Side-chain changes in a minibinder against a winged helix-turn-helix regulator

The target was a winged helix-turn-helix transcriptional regulator from an Acholeplasmataceae bacterium, or possibly one domain of it: MIMNRVVERSVSILKALGDLTRFRIIKLLSETEYSVSDIARELNMTQSAISHQLKVLKDNELVKSERRGKEVFYSLYDDHVEVILEQICNHASHGKYE

The starting design was an 80-residue minibinder: MSEEEALRIVRSALKEILTRAGSATIREVAEELARRPEFEGYEIFTLFRYIKKVAREAGVETDKSSPPRLLASGDMRFNY

Co-folded model of the target and the binder:
Amino acid sequence: MIMNRVVERSVSILKALGDLTRFRIIKLLSETEYSVSDIARELNMTQSAISHQLKVLKDNELVKSERRGKEVFYSLYDDHVEVILEQICNHASHGKYE
Amino acid sequence: MSEEEALRIVRSALKEILTRAGSATIREVAEELARRPEFEGYEIFTLFRYIKKVAREAGVETDKSSPPRLLASGDMRFNY
């Protein structure tokens, strides 16, 4: 029912974030928007590989896209995603100090 | 420190950096902030969020570089 759908969606979001390449993409997009070609250059990967990863993130509403001429630009979906990333990273680093 | 206090420091720092350098990427600003004692223990994602918020509120423009650079301009408005 409603609780089951939220749990399933939450797991899907966690699986999308639980990949090193996708996390590197999201970390880059937390700085500013980037085109697919710029993301590929920054991560030293092909545009095709980056596009596949971006589709997973977009399907989970972690990123959004905007077409500008012949290029597509990506950014974080909203402020909720920014906060989620902050909390994950804060938790991961605080273990060393606690 | 409170978010309000952090944003005050970020406003002052962003104005200083852009005035001095003419332009800077968000990452360059964040790296300078991260060296300050006030931001010890802050994650870079938090600094990015603060910089983006301050730049938007102040009307800071960007160029078309990759990544974009925040530009000094006479229209910048830094308020507390």

The site combined a helical surface of the target, formed by Lys27, Ser30, Leu85, Glu86 and Cys89, with a loop bearing Thr32 and Tyr34. Target Glu31, Asp38 and Glu82 added to its acidic character. All structures and outcomes described here were computed predictions, and none was measured in a laboratory. Each round altered the running best, initially the starting design, and was compared with it.

Round 1 made the change P67M in a binder loop, where the proline had rested against target Tyr34. The variant ranked lower. It could not be placed reliably on the target, so no contacts explained the result, although the loop may have missed the rigidity of proline.

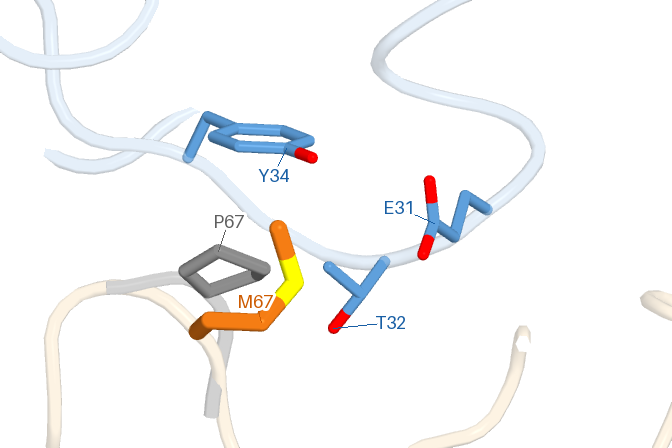
P67M is shown near target Glu31, Thr32 and Tyr34, with the old side chain in gray, the new one in orange and target residues in blue. In every panel, a dashed line is a polar contact in that particular model; the text counts only contacts that most of the models share.

Round 2 combined I26Y and R27H in the binder's second helix. Both original residues had touched target Glu31, and Arg27 had formed a salt bridge with it. The pair scored below the running best and left the binding geometry uncertain. Either the lost positive charge or the bulk of tyrosine could have been responsible.

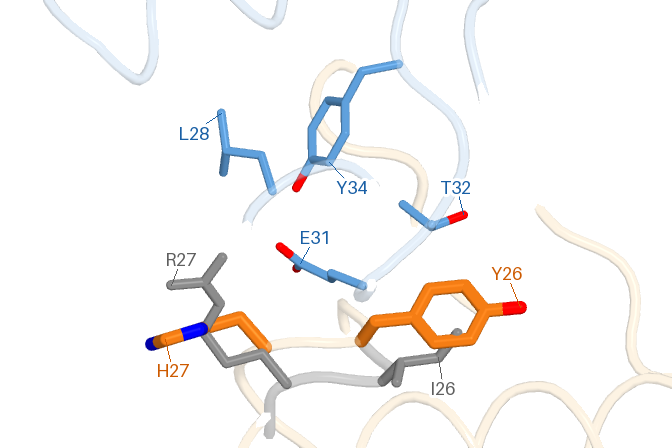
I26Y and R27H are shown with target Leu28, Glu31, Thr32 and Tyr34.

In round 3, F48E replaced a ring in the binder's third helix that had lain against target Ser30 and Glu31. The change was predicted to destabilize the complex. No dependable arrangement emerged, but repulsion between the new carboxylate and target Glu31 was a plausible cause.

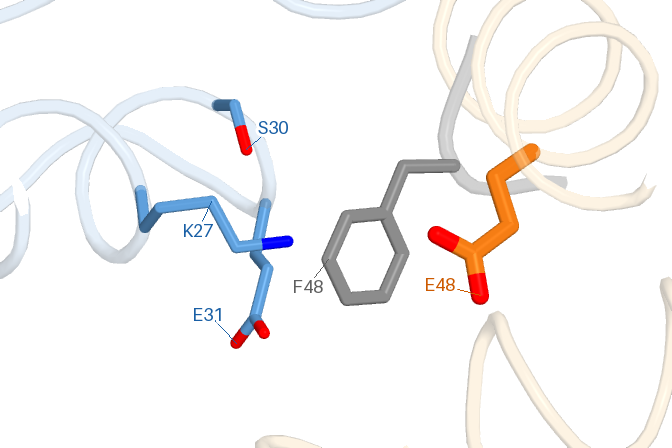
F48E is shown with target Lys27, Ser30 and Glu31.

Round 4 changed the same phenylalanine by F48N and added S66R at a loop serine that had hydrogen-bonded to target Asp38. This design ranked far higher and became the running best. Binder Asn48 kept the contacts with target Ser30 and Glu31 and added a hydrogen bond to Ser30. Binder Arg66 lay against target Asp38, formed salt bridges with Asp38 and Glu71, and hydrogen-bonded to Ser35. Elsewhere, binder Arg27 gained a salt bridge to target Glu42, and binder Phe45 reached target Phe23 and Ile26. Both new residues seemed suited to this polar, acidic surface, but their contributions could not be separated.

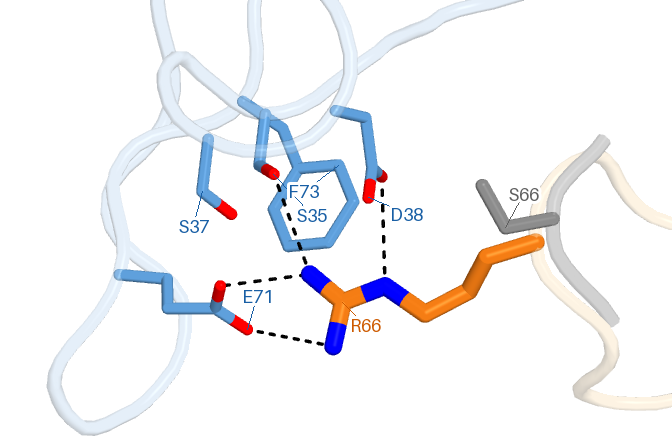
S66R is shown with target Ser35, Ser37, Asp38, Glu71 and Phe73.

Round 5 paired N48H, at the asparagine bonded to target Ser30, with K52H. Binder Lys52 had hydrogen-bonded to the backbone of target Ser30 and formed a salt bridge with Glu82. The result scored far below the running best. His48 preserved the asparagine's contacts, whereas His52 bonded only to the backbone of target Glu31. The missing salt bridge was a likely cost, since histidine is mostly uncharged, though neither change was tested alone.

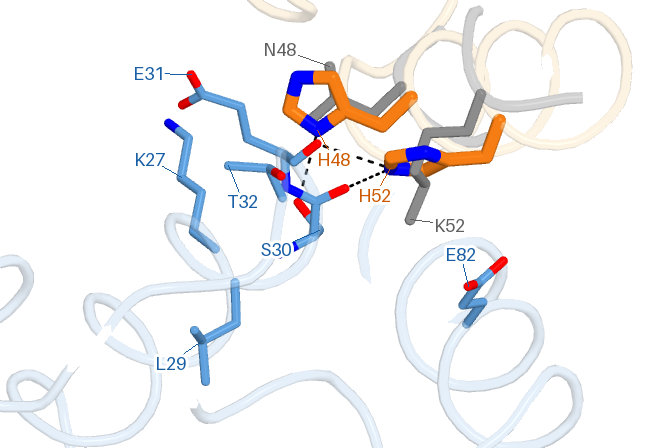
N48H and K52H are shown with target Lys27, Ser30, Glu31 and Glu82.

In round 6, F45R replaced the binder ring that sat among target Phe23, Ile26, Lys27, Ser30, Leu85, Glu86 and Cys89. It was predicted to destabilize the complex greatly, and the binder had no well-defined placement. This largely nonpolar pocket probably could not repay the cost of stripping water from a charged group.

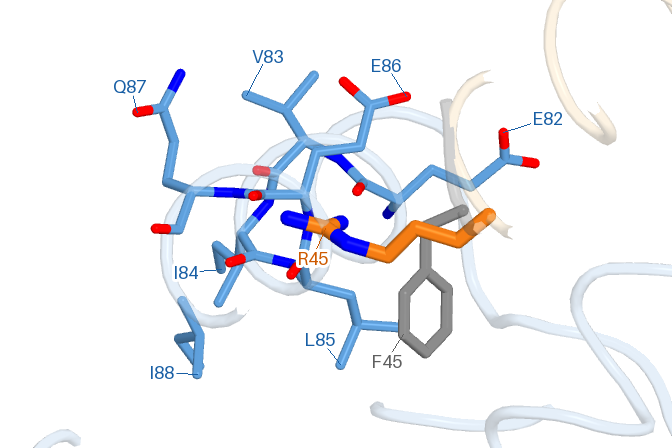
F45R, laid onto the earlier design's pose, is shown with target residues Glu82 through Ile88.

Round 7 introduced T46Y and N48V. Binder Thr46 had touched target Glu86, while binder Asn48 had engaged target Ser30 and Glu31. The variant ranked far lower. Tyr46 met target Asn90 instead, and Val48 retained only the Glu31 contact. Other contacts rearranged, with binder Glu43 losing its bond to target Ser93 and the backbone of binder Gly41 gaining one to target Tyr97. Valine's lack of a polar group and tyrosine's size may both have mattered.

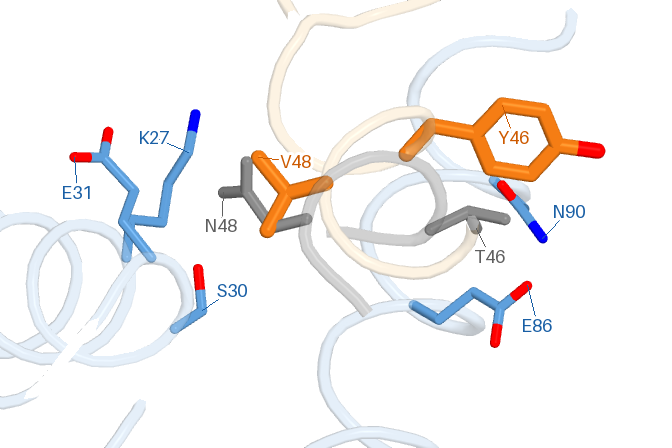
T46Y and N48V are shown with target Lys27, Ser30, Glu31, Glu86 and Asn90.

Round 8 applied E43S to a binder loop residue that had touched target Cys89 and Asn90 and hydrogen-bonded to Ser93. The design scored above the running best, and the change was carried forward with F48N and S66R. Ser43 kept only the contact with target Cys89, so added contacts were not the explanation. Removing a long, charged side chain near target Glu86 may have eased repulsion or crowding.

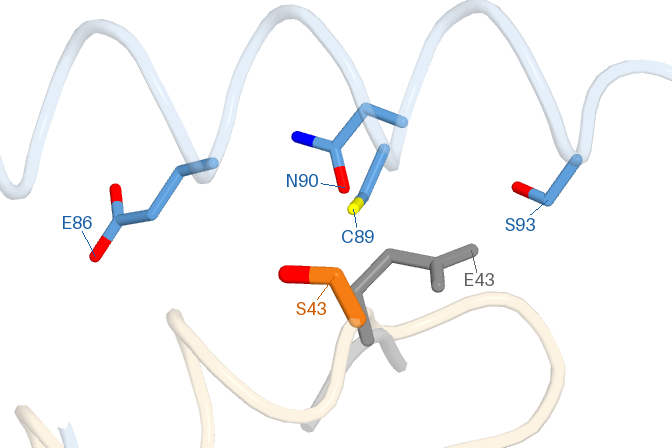
E43S is shown with target Glu86, Cys89, Asn90 and Ser93.

In round 9, I44W accompanied K52H. Binder Ile44 had leaned on target Lys27, and binder Lys52 had linked target Ser30 and Glu82. Together the changes were predicted to destabilize the complex strongly. Trp44 touched target Lys27 and Cys89, while His52 again exchanged the lysine's interactions for a bond to the Glu31 backbone. The recurrence pointed toward the lost salt bridge, without clearing the tryptophan.

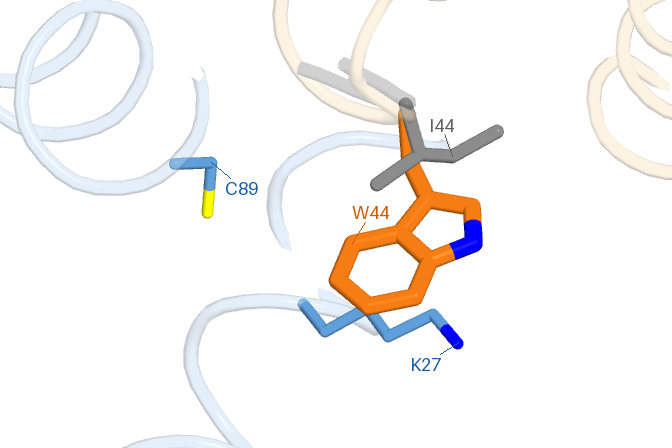
I44W is shown with target Lys27 and Cys89.

Round 10 made F45D at the ring enclosed by target Phe23, Leu85 and their neighbors. This variant scored far below the running best. Its position on the target was unresolved, presumably because a short carboxylate could neither fill the pocket nor tolerate burial.

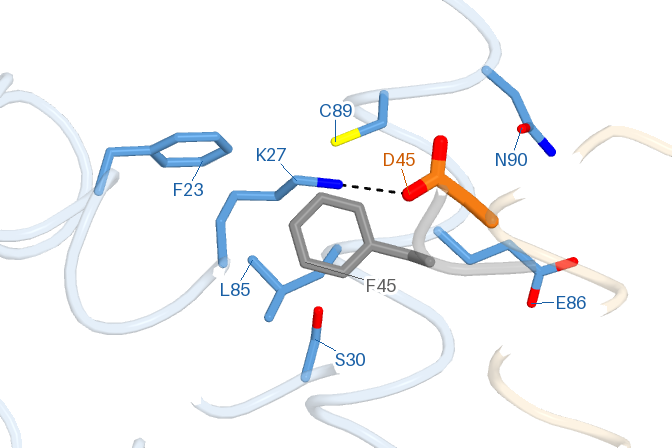
F45D is shown with target Phe23, Lys27, Ser30, Leu85, Glu86 and Cys89.

The change in round 11, P68S, affected a binder proline that had only grazed target Thr32. The design ranked far lower. Ser68 settled against Thr32, but binder Arg66 lost its bond to target Ser35 and its packing against Asp38, and binder Thr46 left target Glu86. The proline may therefore have served mainly to shape the loop that presented Arg66.

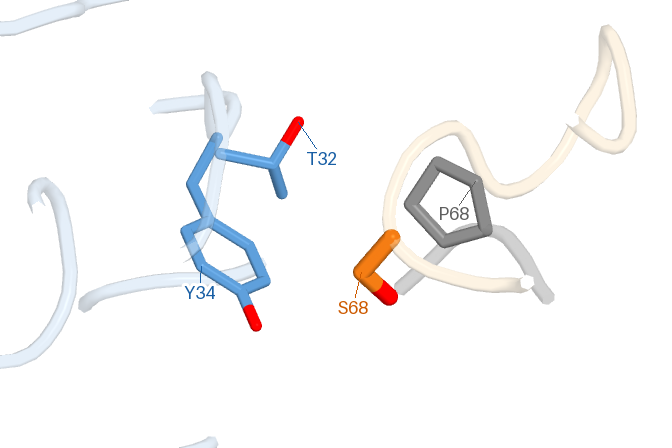
P68S is shown with target Thr32 and Tyr34.

Round 12 tested R27K, where the binder's arginine had formed salt bridges with target Glu31 and Glu42. It scored below the running best. The lysine still touched Glu31 but made neither bridge, and binder Arg66 lost its bond to target Ser35. Charge alone appeared insufficient without the reach and broad guanidinium group of arginine.

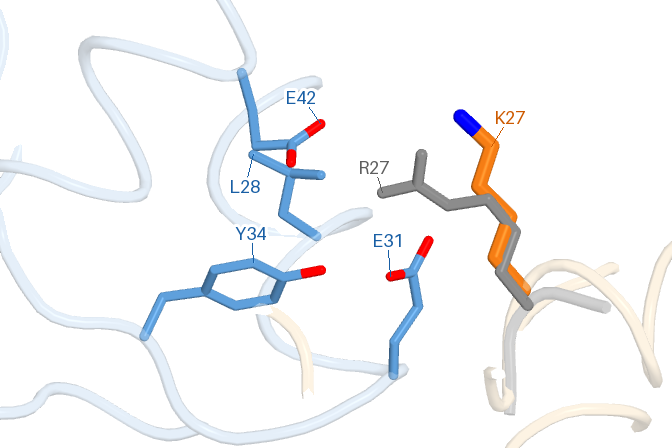
R27K is shown with target Leu28, Glu31, Tyr34 and Glu42.

In round 13, P68Q replaced the proline at the edge of target Thr32. The change was predicted to destabilize the complex. Gln68 hydrogen-bonded to Thr32, but binder Pro67 left target Tyr34, and binder Arg66 lost its bond to target Ser35 and approached the like-charged target Arg41. Disturbance of the loop probably outweighed the new bond.

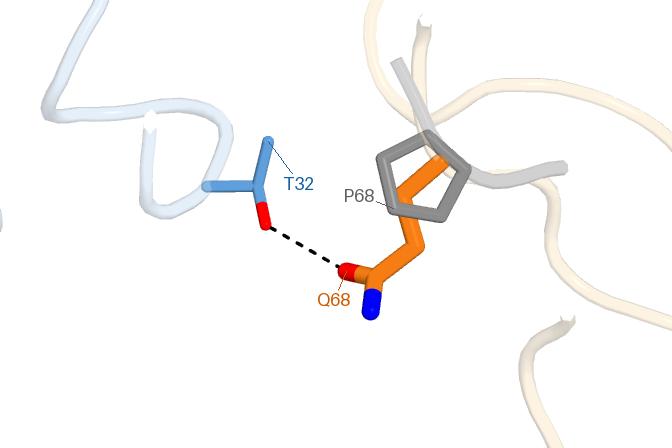
P68Q is shown with target Thr32.

Round 14 joined K52R, at the lysine linking target Ser30 and Glu82, with P67I, at the proline on target Tyr34. The pair ranked far lower. Arg52 reproduced the lysine's interactions, whereas Ile67 lost Tyr34 and merely brushed target Asp38. Binder Arg66 disengaged from target Ser35 and Asp38, and binder Lys64 came near target Arg68, another positive charge. These shifts suggested the loop change as the cause, although it was not isolated.

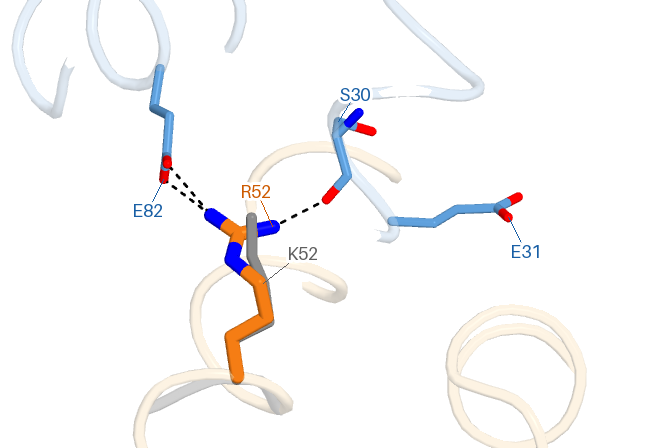
K52R is shown with target Ser30, Glu31 and Glu82.

Round 15 made S43N at the binder serine touching target Cys89. The variant ranked about level with the running best, which was retained. Asn43 kept that contact and added hydrogen bonds to target Asn90 and the Glu86 backbone. Those bonds may simply have replaced comparable ones to water.

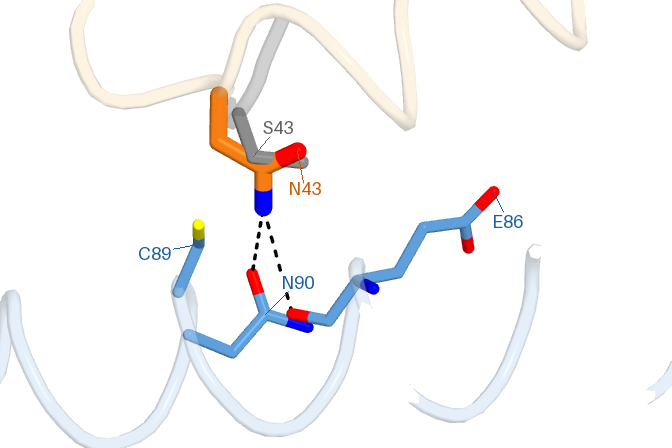
S43N is shown with target Glu86, Cys89 and Asn90.

In round 16, S43R replaced the same serine beside target Cys89. It scored far below the running best. Arg43 touched target Cys89 and Asn90 and bonded to Ser93, as the original glutamate had. Although binder Thr46 gained a bond to target Glu86, binder Ile44 and Arg49 lost their packing on target Lys27 and Glu86, respectively, and binder Arg66 lost its bond to target Ser35. A long, charged residue here seemed to gain local contacts at the expense of the wider fit.

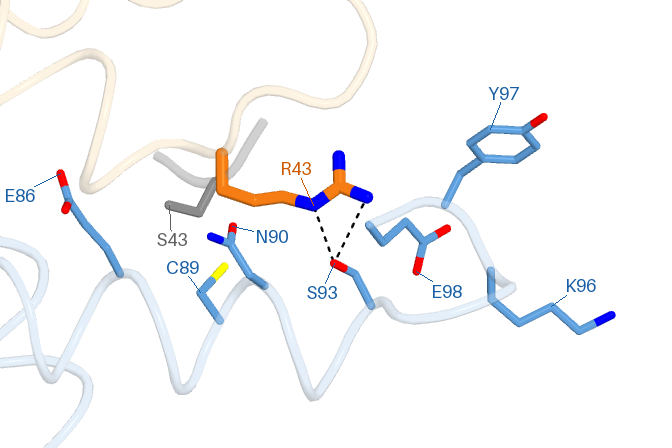
S43R is shown with target Glu86, Cys89, Asn90, Ser93 and Tyr97.

Round 17 combined N48F, at the asparagine bonded to target Ser30, with P68R, at the proline near target Thr32. These changes were predicted to destabilize the complex substantially. The binder shifted, its Phe48 touching only target Glu31, and its new arginine paired with target Glu33 while lying close to the target's own Arg68. Binder Arg27 also lost its bridge to target Glu42. The missing Ser30 bond, charge repulsion and a looser loop were all possible contributors.

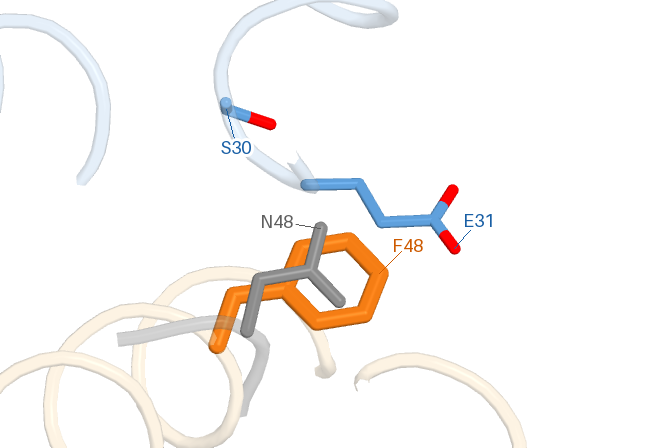
N48F is shown with target Ser30 and Glu31.

Round 18 brought together I26L and F45N. Binder Ile26 had rested on target Glu31, and binder Phe45 had occupied the pocket by target Leu85. The design ranked far lower, and no trustworthy model of the complex resulted. Loss of the ring was the likelier cause, given the single changes at that position, while the effect of leucine remained unknown.

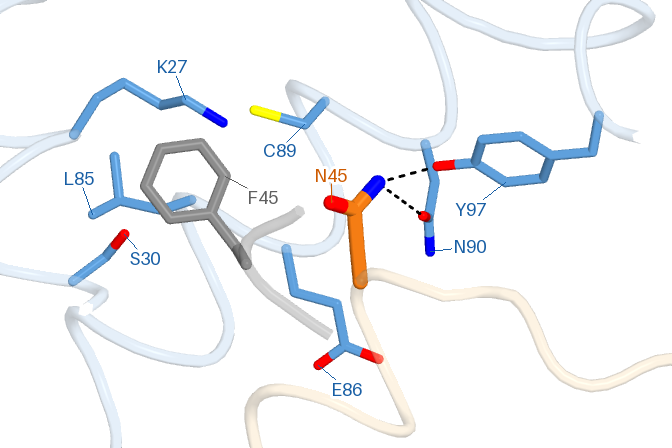
F45N is shown with target Lys27, Ser30, Leu85, Glu86 and Cys89.

In round 19, F45E replaced the pocket ring, and R66Q replaced the arginine engaging target Ser35, Asp38 and Glu71. The variant scored far below the running best. Glu45 formed a salt bridge with target Lys27 and touched Leu85 and Cys89, but lost the rest of the pocket, including Phe23 and Ile26. Gln66 only lay against target Asp38. The new ion pair apparently could not offset the lost nonpolar packing and loop salt bridges.

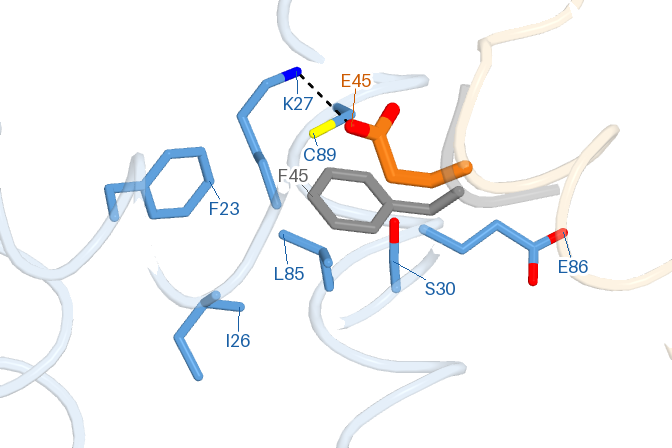
F45E is shown with target Phe23, Ile26, Lys27, Leu85 and Cys89.

The best design overall came from round 8 and carried E43S, F48N and S66R. It ranked far higher than the start, and its interface was predicted with confidence.

Its sequence was: MSEEEALRIVRSALKEILTRAGSATIREVAEELARRPEFEGYSIFTLNRYIKKVAREAGVETDKSRPPRLLASGDMRFNY

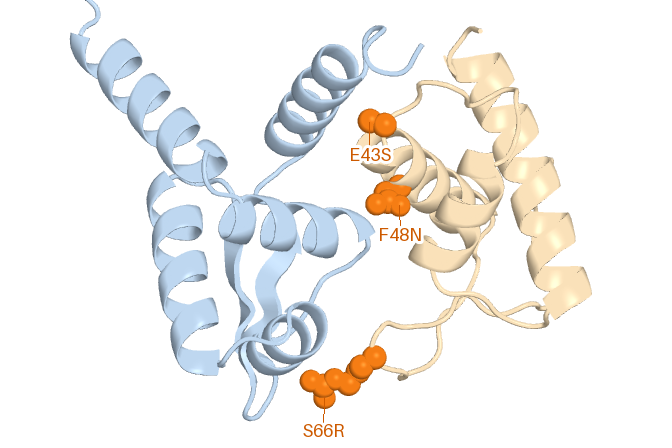
The whole final complex is shown with the target in pale blue, the binder in pale orange and the side chains that differ from the start as orange spheres.

Taken together, the predictions favored a nonpolar anchor surrounded by partners for the target's acidic residues. The anchor was binder Phe45, in the pocket lined by target Phe23, Ile26, Leu85 and Cys89. Every design with a polar or charged residue there ranked far lower, although other nonpolar residues were not tried. Around it, the preferred design paired binder Arg27 with target Glu31 and Glu42, binder Arg49 with target Glu86, binder Lys52 with target Glu82, and binder Arg66 with target Asp38 and Glu71. Of these binder positions, only 27 was changed alone, and there arginine was favored over lysine.

The predictions also favored compact, neutral polar residues on the binder: serine or asparagine at 43 and, on evidence from paired changes, asparagine at 48 to bond with target Ser30. They disfavored long, charged residues at 43, glutamate at 48, designs with histidine at 52, and replacement of binder Pro67 or Pro68, which probably held Arg66 in place. New local contacts were generally not worth having when they disturbed those elsewhere in the modelled interface.